# Nanobody variants against a Synechococcales gibberellin regulated protein

The target is a gibberellin regulated protein from Synechococcales, possibly a single domain of it.

Target sequence: MNRLTLVLVLLAAGCLASGTARAQDYDMFPSKAAAEQRAKELKCSGVFAMGKDWMPCQNFEAYQKAVSKEK

Starting nanobody: EVQLLESGGGEVQPGGSLRLSCAASGFTLSDYAMSWYRQAPGKQREWVSIIISSGATAYAESVKGRFTISRDNAKNTLYLQMSSLRAEDTAVYYCARYKGEGGIVIFNEDSFYWGQGTLVTVKP

Predicted complex (target, then binder):
């Protein structure tokens, strides 16, 4: 990537400061709000804690069911 | 090459206990979320328990309080301690590692590395 691409990367850095972390295996988020947004996309309700992270839906069973329907 | 080898299945009386083991090779077990699934005859494979890399766990409601997932990182081995076993726990139990490639979460048989399974029979 050349110098012009570097400028565009710097603009994107502001968005990356949100800290959107994807757990290696599943939809795990460092913030509750991010998990809530994912739950809305999956059409499930609630969030639950998984260690220090948050996952969408009210529990893991609900999460698996919701992801299986999403395609 | 990723390989998962389950063991510890067998016959047990209702109320009894078994410990299942899953020896992992080709990867470091503690770096990944590891799960147990089970499949009773004529039924779909169902999730039982998960342990994620941080050590946090979750359980299916049907086994909560009776089953405990754990791991021994030095042996690269996953465990499922089963107690208060019931007839409905009769199934082939599978160790699974989610592949987690591509950034898209999909739950189907091709989304996981699976072991061969170990049969648990709880006598009626």
């Amino acid at each position: 990537m050349n110098r012009l691409t570097l400028v565009l990367v710097l603009l994107a850095a502001g968005c990356l400061a949100s800290g959107t972390a994807r757990a290696q295996d599943y939809d795990m988020f460092p913030s509750k709000a991010a998990a809530e947004q994912r739950a809305k996309e999956l059409k499930c309700s609630g969030v639950f804690a998984m260690g220090k992270d948050w996952m969408p839906c009210q529990n893991f069973e609900a999460y698996q069911k919701a992801v299986s329907k999403e395609k | 090459e990723v390989q998962l080898l389950e063991s510890g299945g067998g016959e047990v009386q209702p109320g009894g206990s078994l410990r299942l083991s899953c020896a992992a090779s080709g990867f470091t077990l503690s770096d990944y979320a590891m799960s147990w699934y089970r499949q009773a005859p004529g039924k779909q494979r169902e999730w039982v328990s998960i342990i994620i890399s941080s050590g946090a766990t979750a359980y299916a409601e049907s086994v909560k309080g009776r089953f405990t997932i754990s791991r021994d990182n030095a042996k690269n081995t996953l465990y499922l301690q089963m107690s208060s076993l019931r007839a409905e726990d009769t199934a082939v139990y599978y160790c699974a590692r989610y592949k987690g490639e591509g950034g898209i979460v999909i739950f189907n048989e091709d989304s996981f590395y699976w072991g061969q399974g170990t049969l648990v029979t709880v006598k009626p």

The site combines a target loop (A23 to M28), strand residues M50 and M55, and a helical face (F60 to S68). Initially, the binder's CDRs gather around target Y26, while its framework residues Y37 and W47 meet the helix.

Numbering is sequential along each chain, not by an antibody scheme, and residues below belong to the binder unless marked as the target's. Each round is compared with the template, the best design so far. All structures and effects on binding are computed, not measured.

## 1. Y98F

With Y98F engineered into the binder, the target is predicted to find it an essentially unchanged partner. In CDR3, Y98 rests against target Y26. Phenylalanine keeps that contact and also reaches target D25 as the pose shifts, so the hydroxyl seems dispensable in this template. Y98 stays.

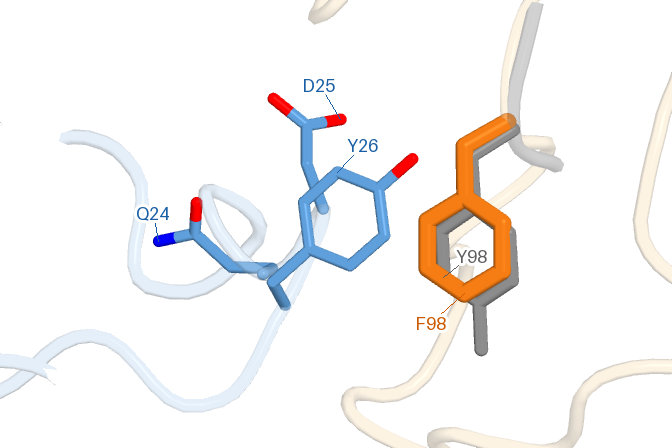
Y98F near target Q24, D25 and Y26, with the old binder laid onto the new pose (old side chain gray, new one orange, target residues blue). Only one of the repeated predictions is pictured each time, with dashes for its possible hydrogen bonds; the text counts only contacts that most of the models share.

## 2. S35K

When S35K is introduced into the template, predicted binding is weakened. S35 in CDR1 only grazes target Y26, and the lysine variant cannot be placed reliably. A long, charged side chain may fit poorly beside that ring. S35 stays.

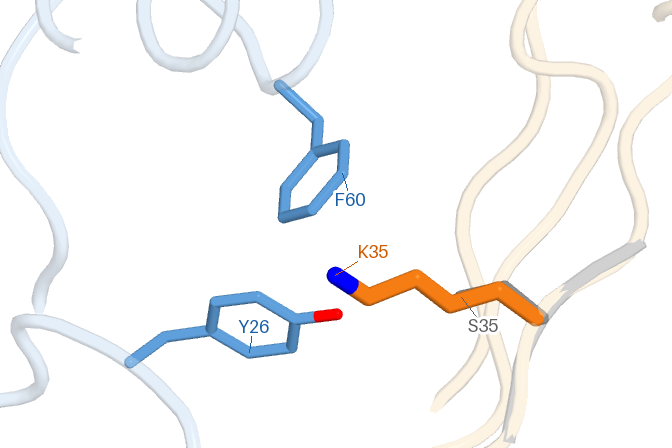
S35K laid onto the earlier pose, with target Y26 and F60.

## 3. I52V

For the I52V variant, predicted affinity improves. I52 in CDR2 lies against target M28 and M50, whereas valine keeps M28 alone and the pose shifts. The shorter hydrophobic side chain may let the binder settle more comfortably. This variant becomes the template.

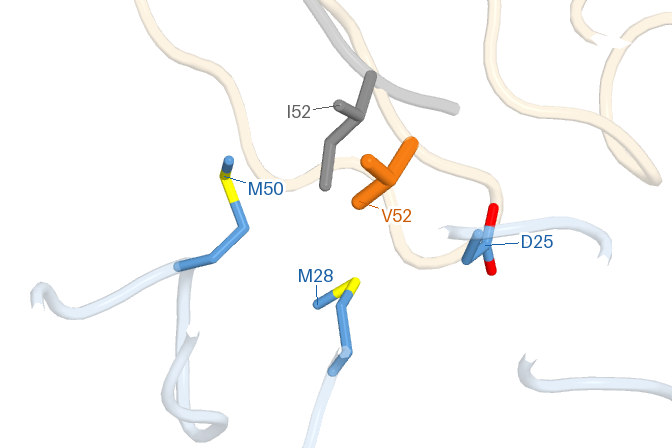
I52V with target D25, M28 and M50.

## 4. Y98I+G100W+G103L

With Y98I+G100W+G103L in CDR3, the binder is expected to be a looser partner. I98 only brushes target Y26, where tyrosine was well seated. W100 turns a marginal contact with target Q24 into a fuller one, while L103 loses glycine's faint touch on target A23. Losing the ring at 98 may matter, but the effects cannot be separated. None is kept.

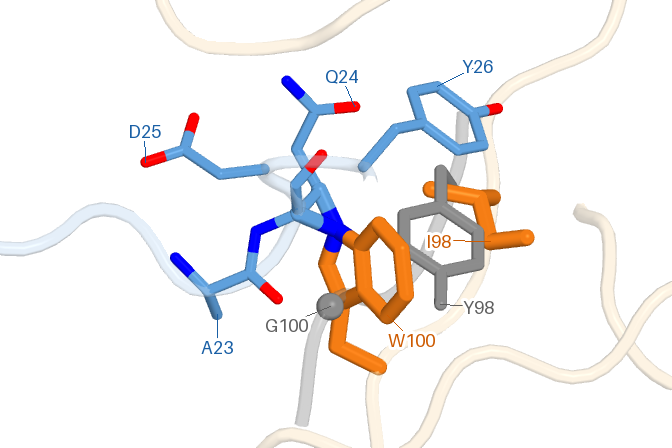
Y98I and G100W with target A23, Q24, D25 and Y26.

## 5. V52D

When V52D is introduced, predicted binding is greatly weakened. V52 sits against target M28, and the aspartate variant has no reliable placement. A carboxylate probably suits neither the target's hydrophobic methionines nor its acidic D25. V52 stays.

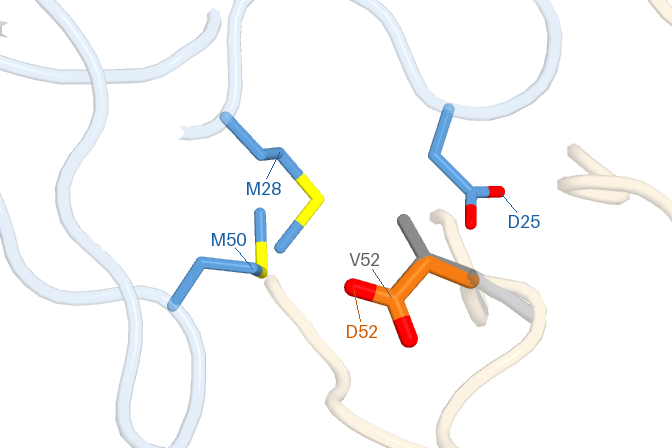
V52D laid onto the earlier pose, with target D25, M28 and M50.

## 6. S53T+D110N+F112L

For the S53T+D110N+F112L variant, computed affinity improves. T53 in CDR2 keeps serine's backbone and side-chain hydrogen bonds to target D25 and adds packing there, plausibly through its extra methyl group. In CDR3, N110 lightly touches target S68, where aspartate had no stable partner, and L112 gives up a glancing contact with target Y26.

The pose also shifts. V52 and the S54 backbone engage target D25, and Y98 hydrogen-bonds to target Q64. Meanwhile Y32, A33 and W47 lose their packing against target Q24, Y26 and Q64, respectively. No single mutation can be credited, and all three enter the template.

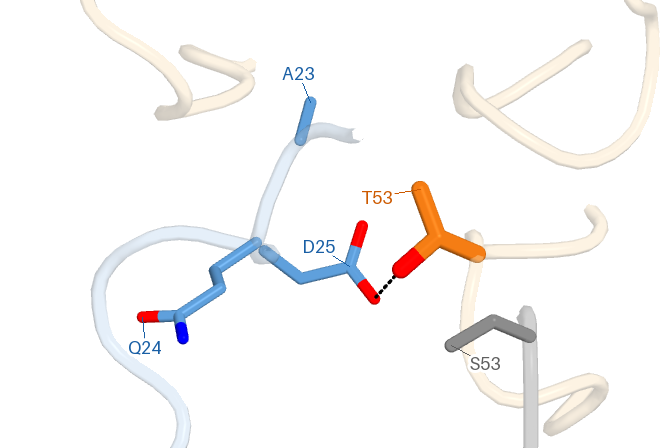
S53T with target A23, Q24 and D25.

## 7. G100R

With G100R engineered in, the target is predicted to find the binder a tighter partner. Neither glycine nor arginine at this CDR3 position holds a lasting contact with the target, so the contacts do not explain the gain. R100 joins the template.

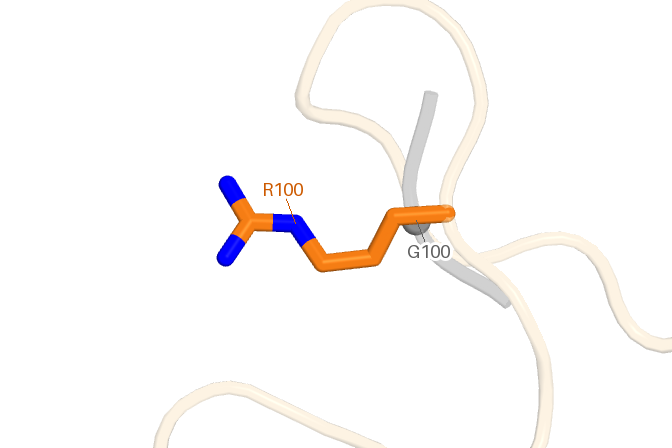
G100R, with no target residue close enough to draw.

## 8. V105W

When V105W is introduced, modelled binding is sharply weakened. In the template, the V105 backbone in CDR3 hydrogen-bonds to the backbone of target Q24 and Y26. Tryptophan trades this pairing for packing against target D25 and Y26 and a hydrogen bond to the latter. V52 also loses its packing, and T53 its hydrogen bonds, with target D25. The bulky ring probably disturbs how both CDRs hold the target loop. V105 stays.

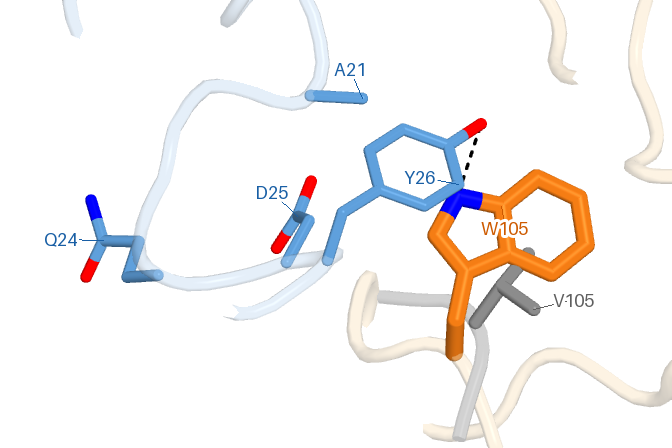
V105W with target A21, Q24, D25 and Y26.

## 9. Y98P

For the Y98P variant, predicted affinity declines steeply. Y98 lies against target Q64 and hydrogen-bonds to it, while proline merely skims target Y26. In the shifted pose, A33 and V105 gain packing against the target loop, but V52 and I104 lose some, and V105 loses its backbone bond to target Q24. Proline may distort CDR3 as well as removing the aromatic ring. Y98 stays.

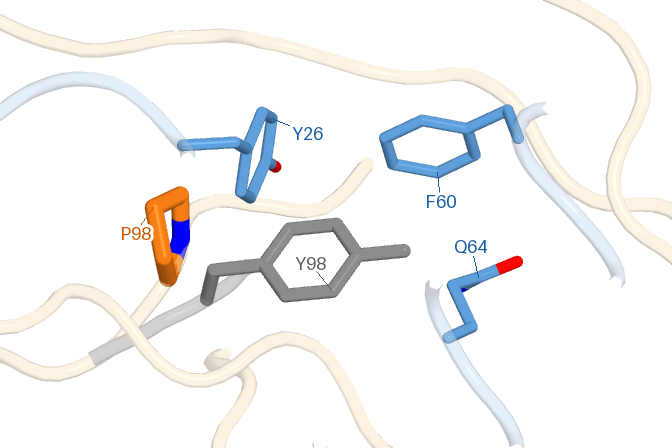
Y98P with target Y26, F60 and Q64.

## 10. I50R

With I50R, the binder is expected to be a far looser partner. I50 in CDR2 presses against target F60, and no dependable pose emerges with arginine. Burying a long, charged side chain on this hydrophobic patch is probably costly. I50 stays.

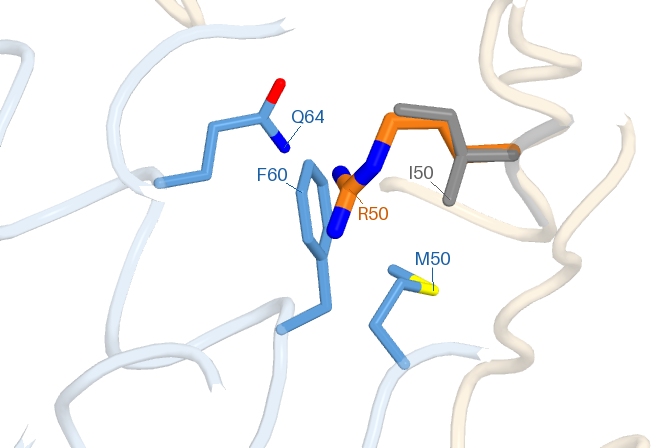
I50R laid onto the earlier pose, with target M50, F60 and Q64.

## 11. E101Q

When E101Q is introduced, predicted binding is essentially unchanged. E101 in CDR3 forms a salt bridge with target K71, whereas glutamine finds no regular partner. The bridge apparently adds little, as is common when water competes for both charges. E101 stays.

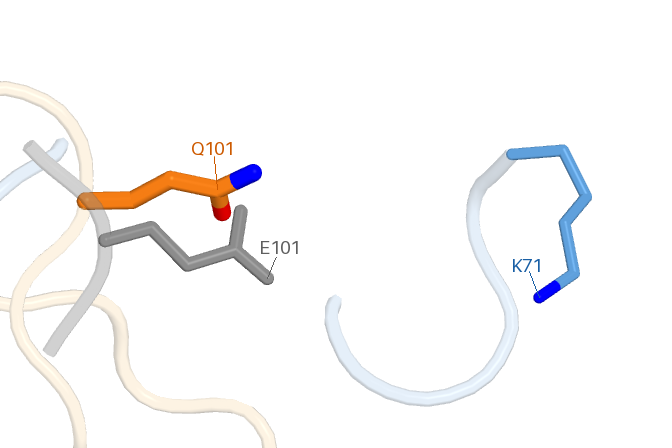
E101Q with target K71.

## 12. F107L

For the F107L variant, computed affinity declines. F107 in CDR3 nestles among target D25, Y26, M55, F60 and Y63. Of these, leucine keeps only M55, though its backbone gains a hydrogen bond to target Q64. Y98 lets go of target Q64, and N110 replaces N108 against target S68. Leucine seems too small to span the pocket, and F107 stays.

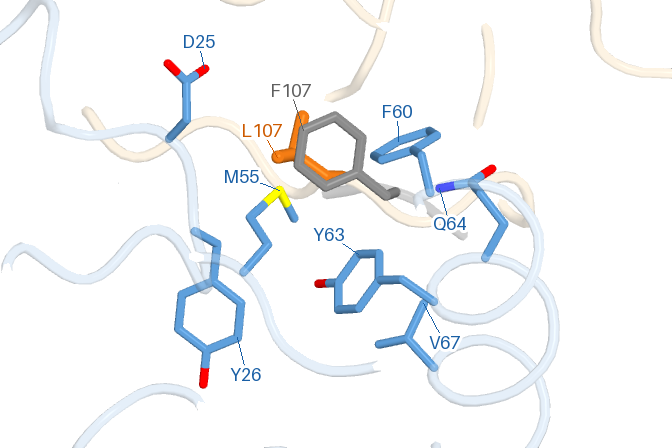
F107L with target D25, Y26, M55, F60, Y63, Q64 and V67.

## 13. I50W+I104A+N110Y

With I50W+I104A+N110Y engineered in, the target is predicted to find the binder a much looser partner. In the template, I50 meets target F60, I104 meets target Y26 and N110 grazes target S68. The variant cannot be positioned with confidence. Crowding at 50 and lost packing at 104 are plausible causes, but neither is isolated. None of these mutations is kept.

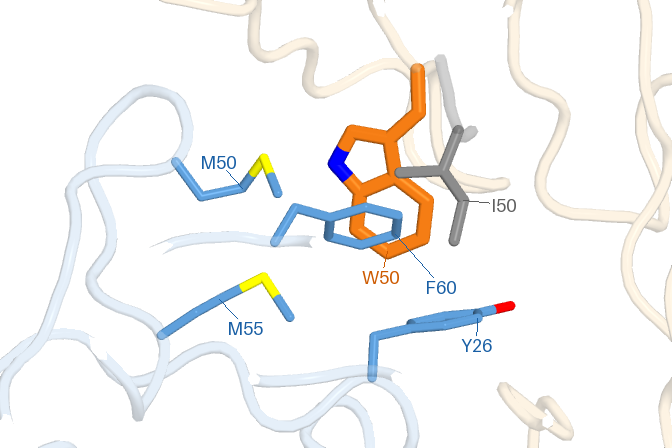
I50W laid onto the earlier pose, with target Y26, M50, M55 and F60.

## 14. T53V+Y98H+V105T

When T53V+Y98H+V105T is introduced, modelled binding is weakened. V53 lacks the hydroxyl that bonded to target D25, and H98 leaves target Q64 for F60. T105 adds hydrogen bonds to target Q24 and D25 but loses the backbone pairing with target Y26. Among other changes, I106 leaves target Y26 and E46 approaches the like-charged target E61. Any of these could contribute, and the template stands.

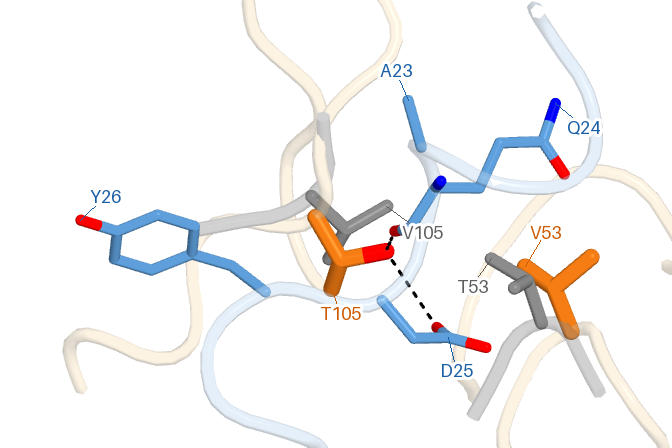
T53V and V105T with target A23, Q24, D25 and Y26.

## 15. V52D

For V52D in the current template, predicted affinity falls sharply. Valine contacts target D25 and M28. Aspartate keeps both and adds target M50, but brings its negative charge close to target D25, while F107 loses target Y26. Repulsion and the cost of burying a charge probably outweigh the added packing, consistent with round 5. V52 stays.

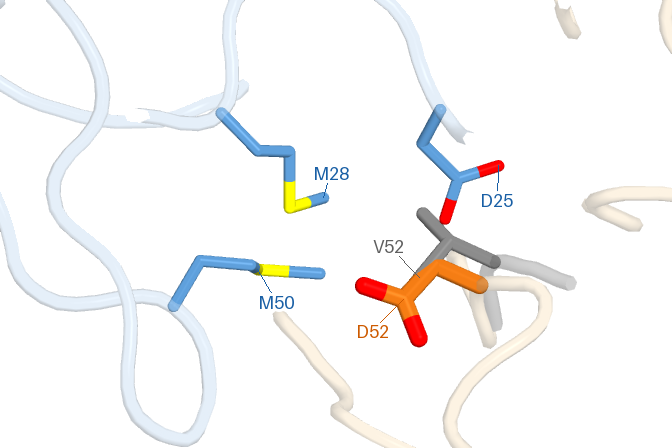
V52D with target D25, M28 and M50.

## 16. I104Y

With I104Y, the binder is expected to be much the same partner. I104 in CDR3 leans on target Y26, and tyrosine does so while also reaching target Q24. The position appears to have room for a ring without benefiting from it. I104 stays.

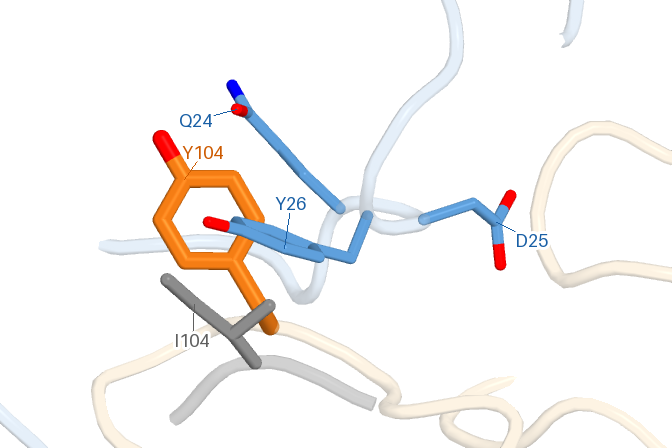
I104Y with target Q24, D25 and Y26.

## The best design and what the target favors

The best design is the round 7 template, I52V+S53T+G100R+D110N+F112L. It is predicted to bind far better than the start, with a confidently modelled interface.

Final sequence: EVQLLESGGGEVQPGGSLRLSCAASGFTLSDYAMSWYRQAPGKQREWVSIIVTSGATAYAESVKGRFTISRDNAKNTLYLQMSSLRAEDTAVYYCARYKREGGIVIFNENSLYWGQGTLVTVKP

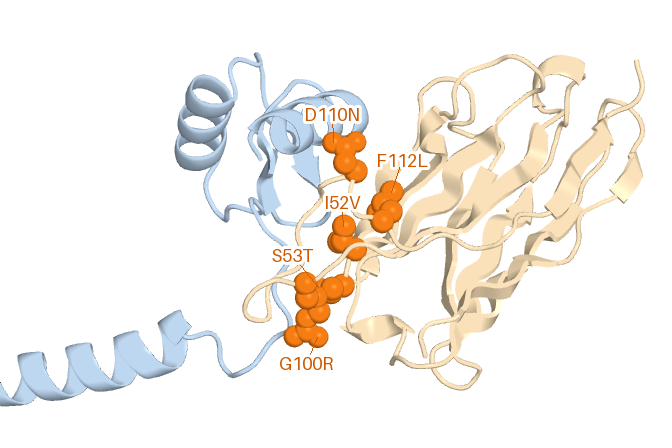
The final complex, with the target pale blue, the binder pale orange and side chains that differ from the start as orange spheres.

The predictions favor a binder that holds the target's loop and helix together. Aromatic F107 bridges them, I50 supplies a medium-sized hydrophobic side chain for target F60, and Y37 and Y98 hydrogen-bond to target Q64, although phenylalanine served equally at 98 in the starting design. Along the target loop, they favor a compact hydrophobic residue at 52, threonine at 53 beside target D25, and valine at 105 with its backbone paired to the target's. T53 was favored only together with N110 and L112, and R100 helps without an evident contact.

Glutamine at 101 and tyrosine at 104 are tolerated. The predictions argue against lysine at 35, arginine at 50, aspartate at 52, proline at 98, tryptophan at 105 and shrinking F107 to leucine.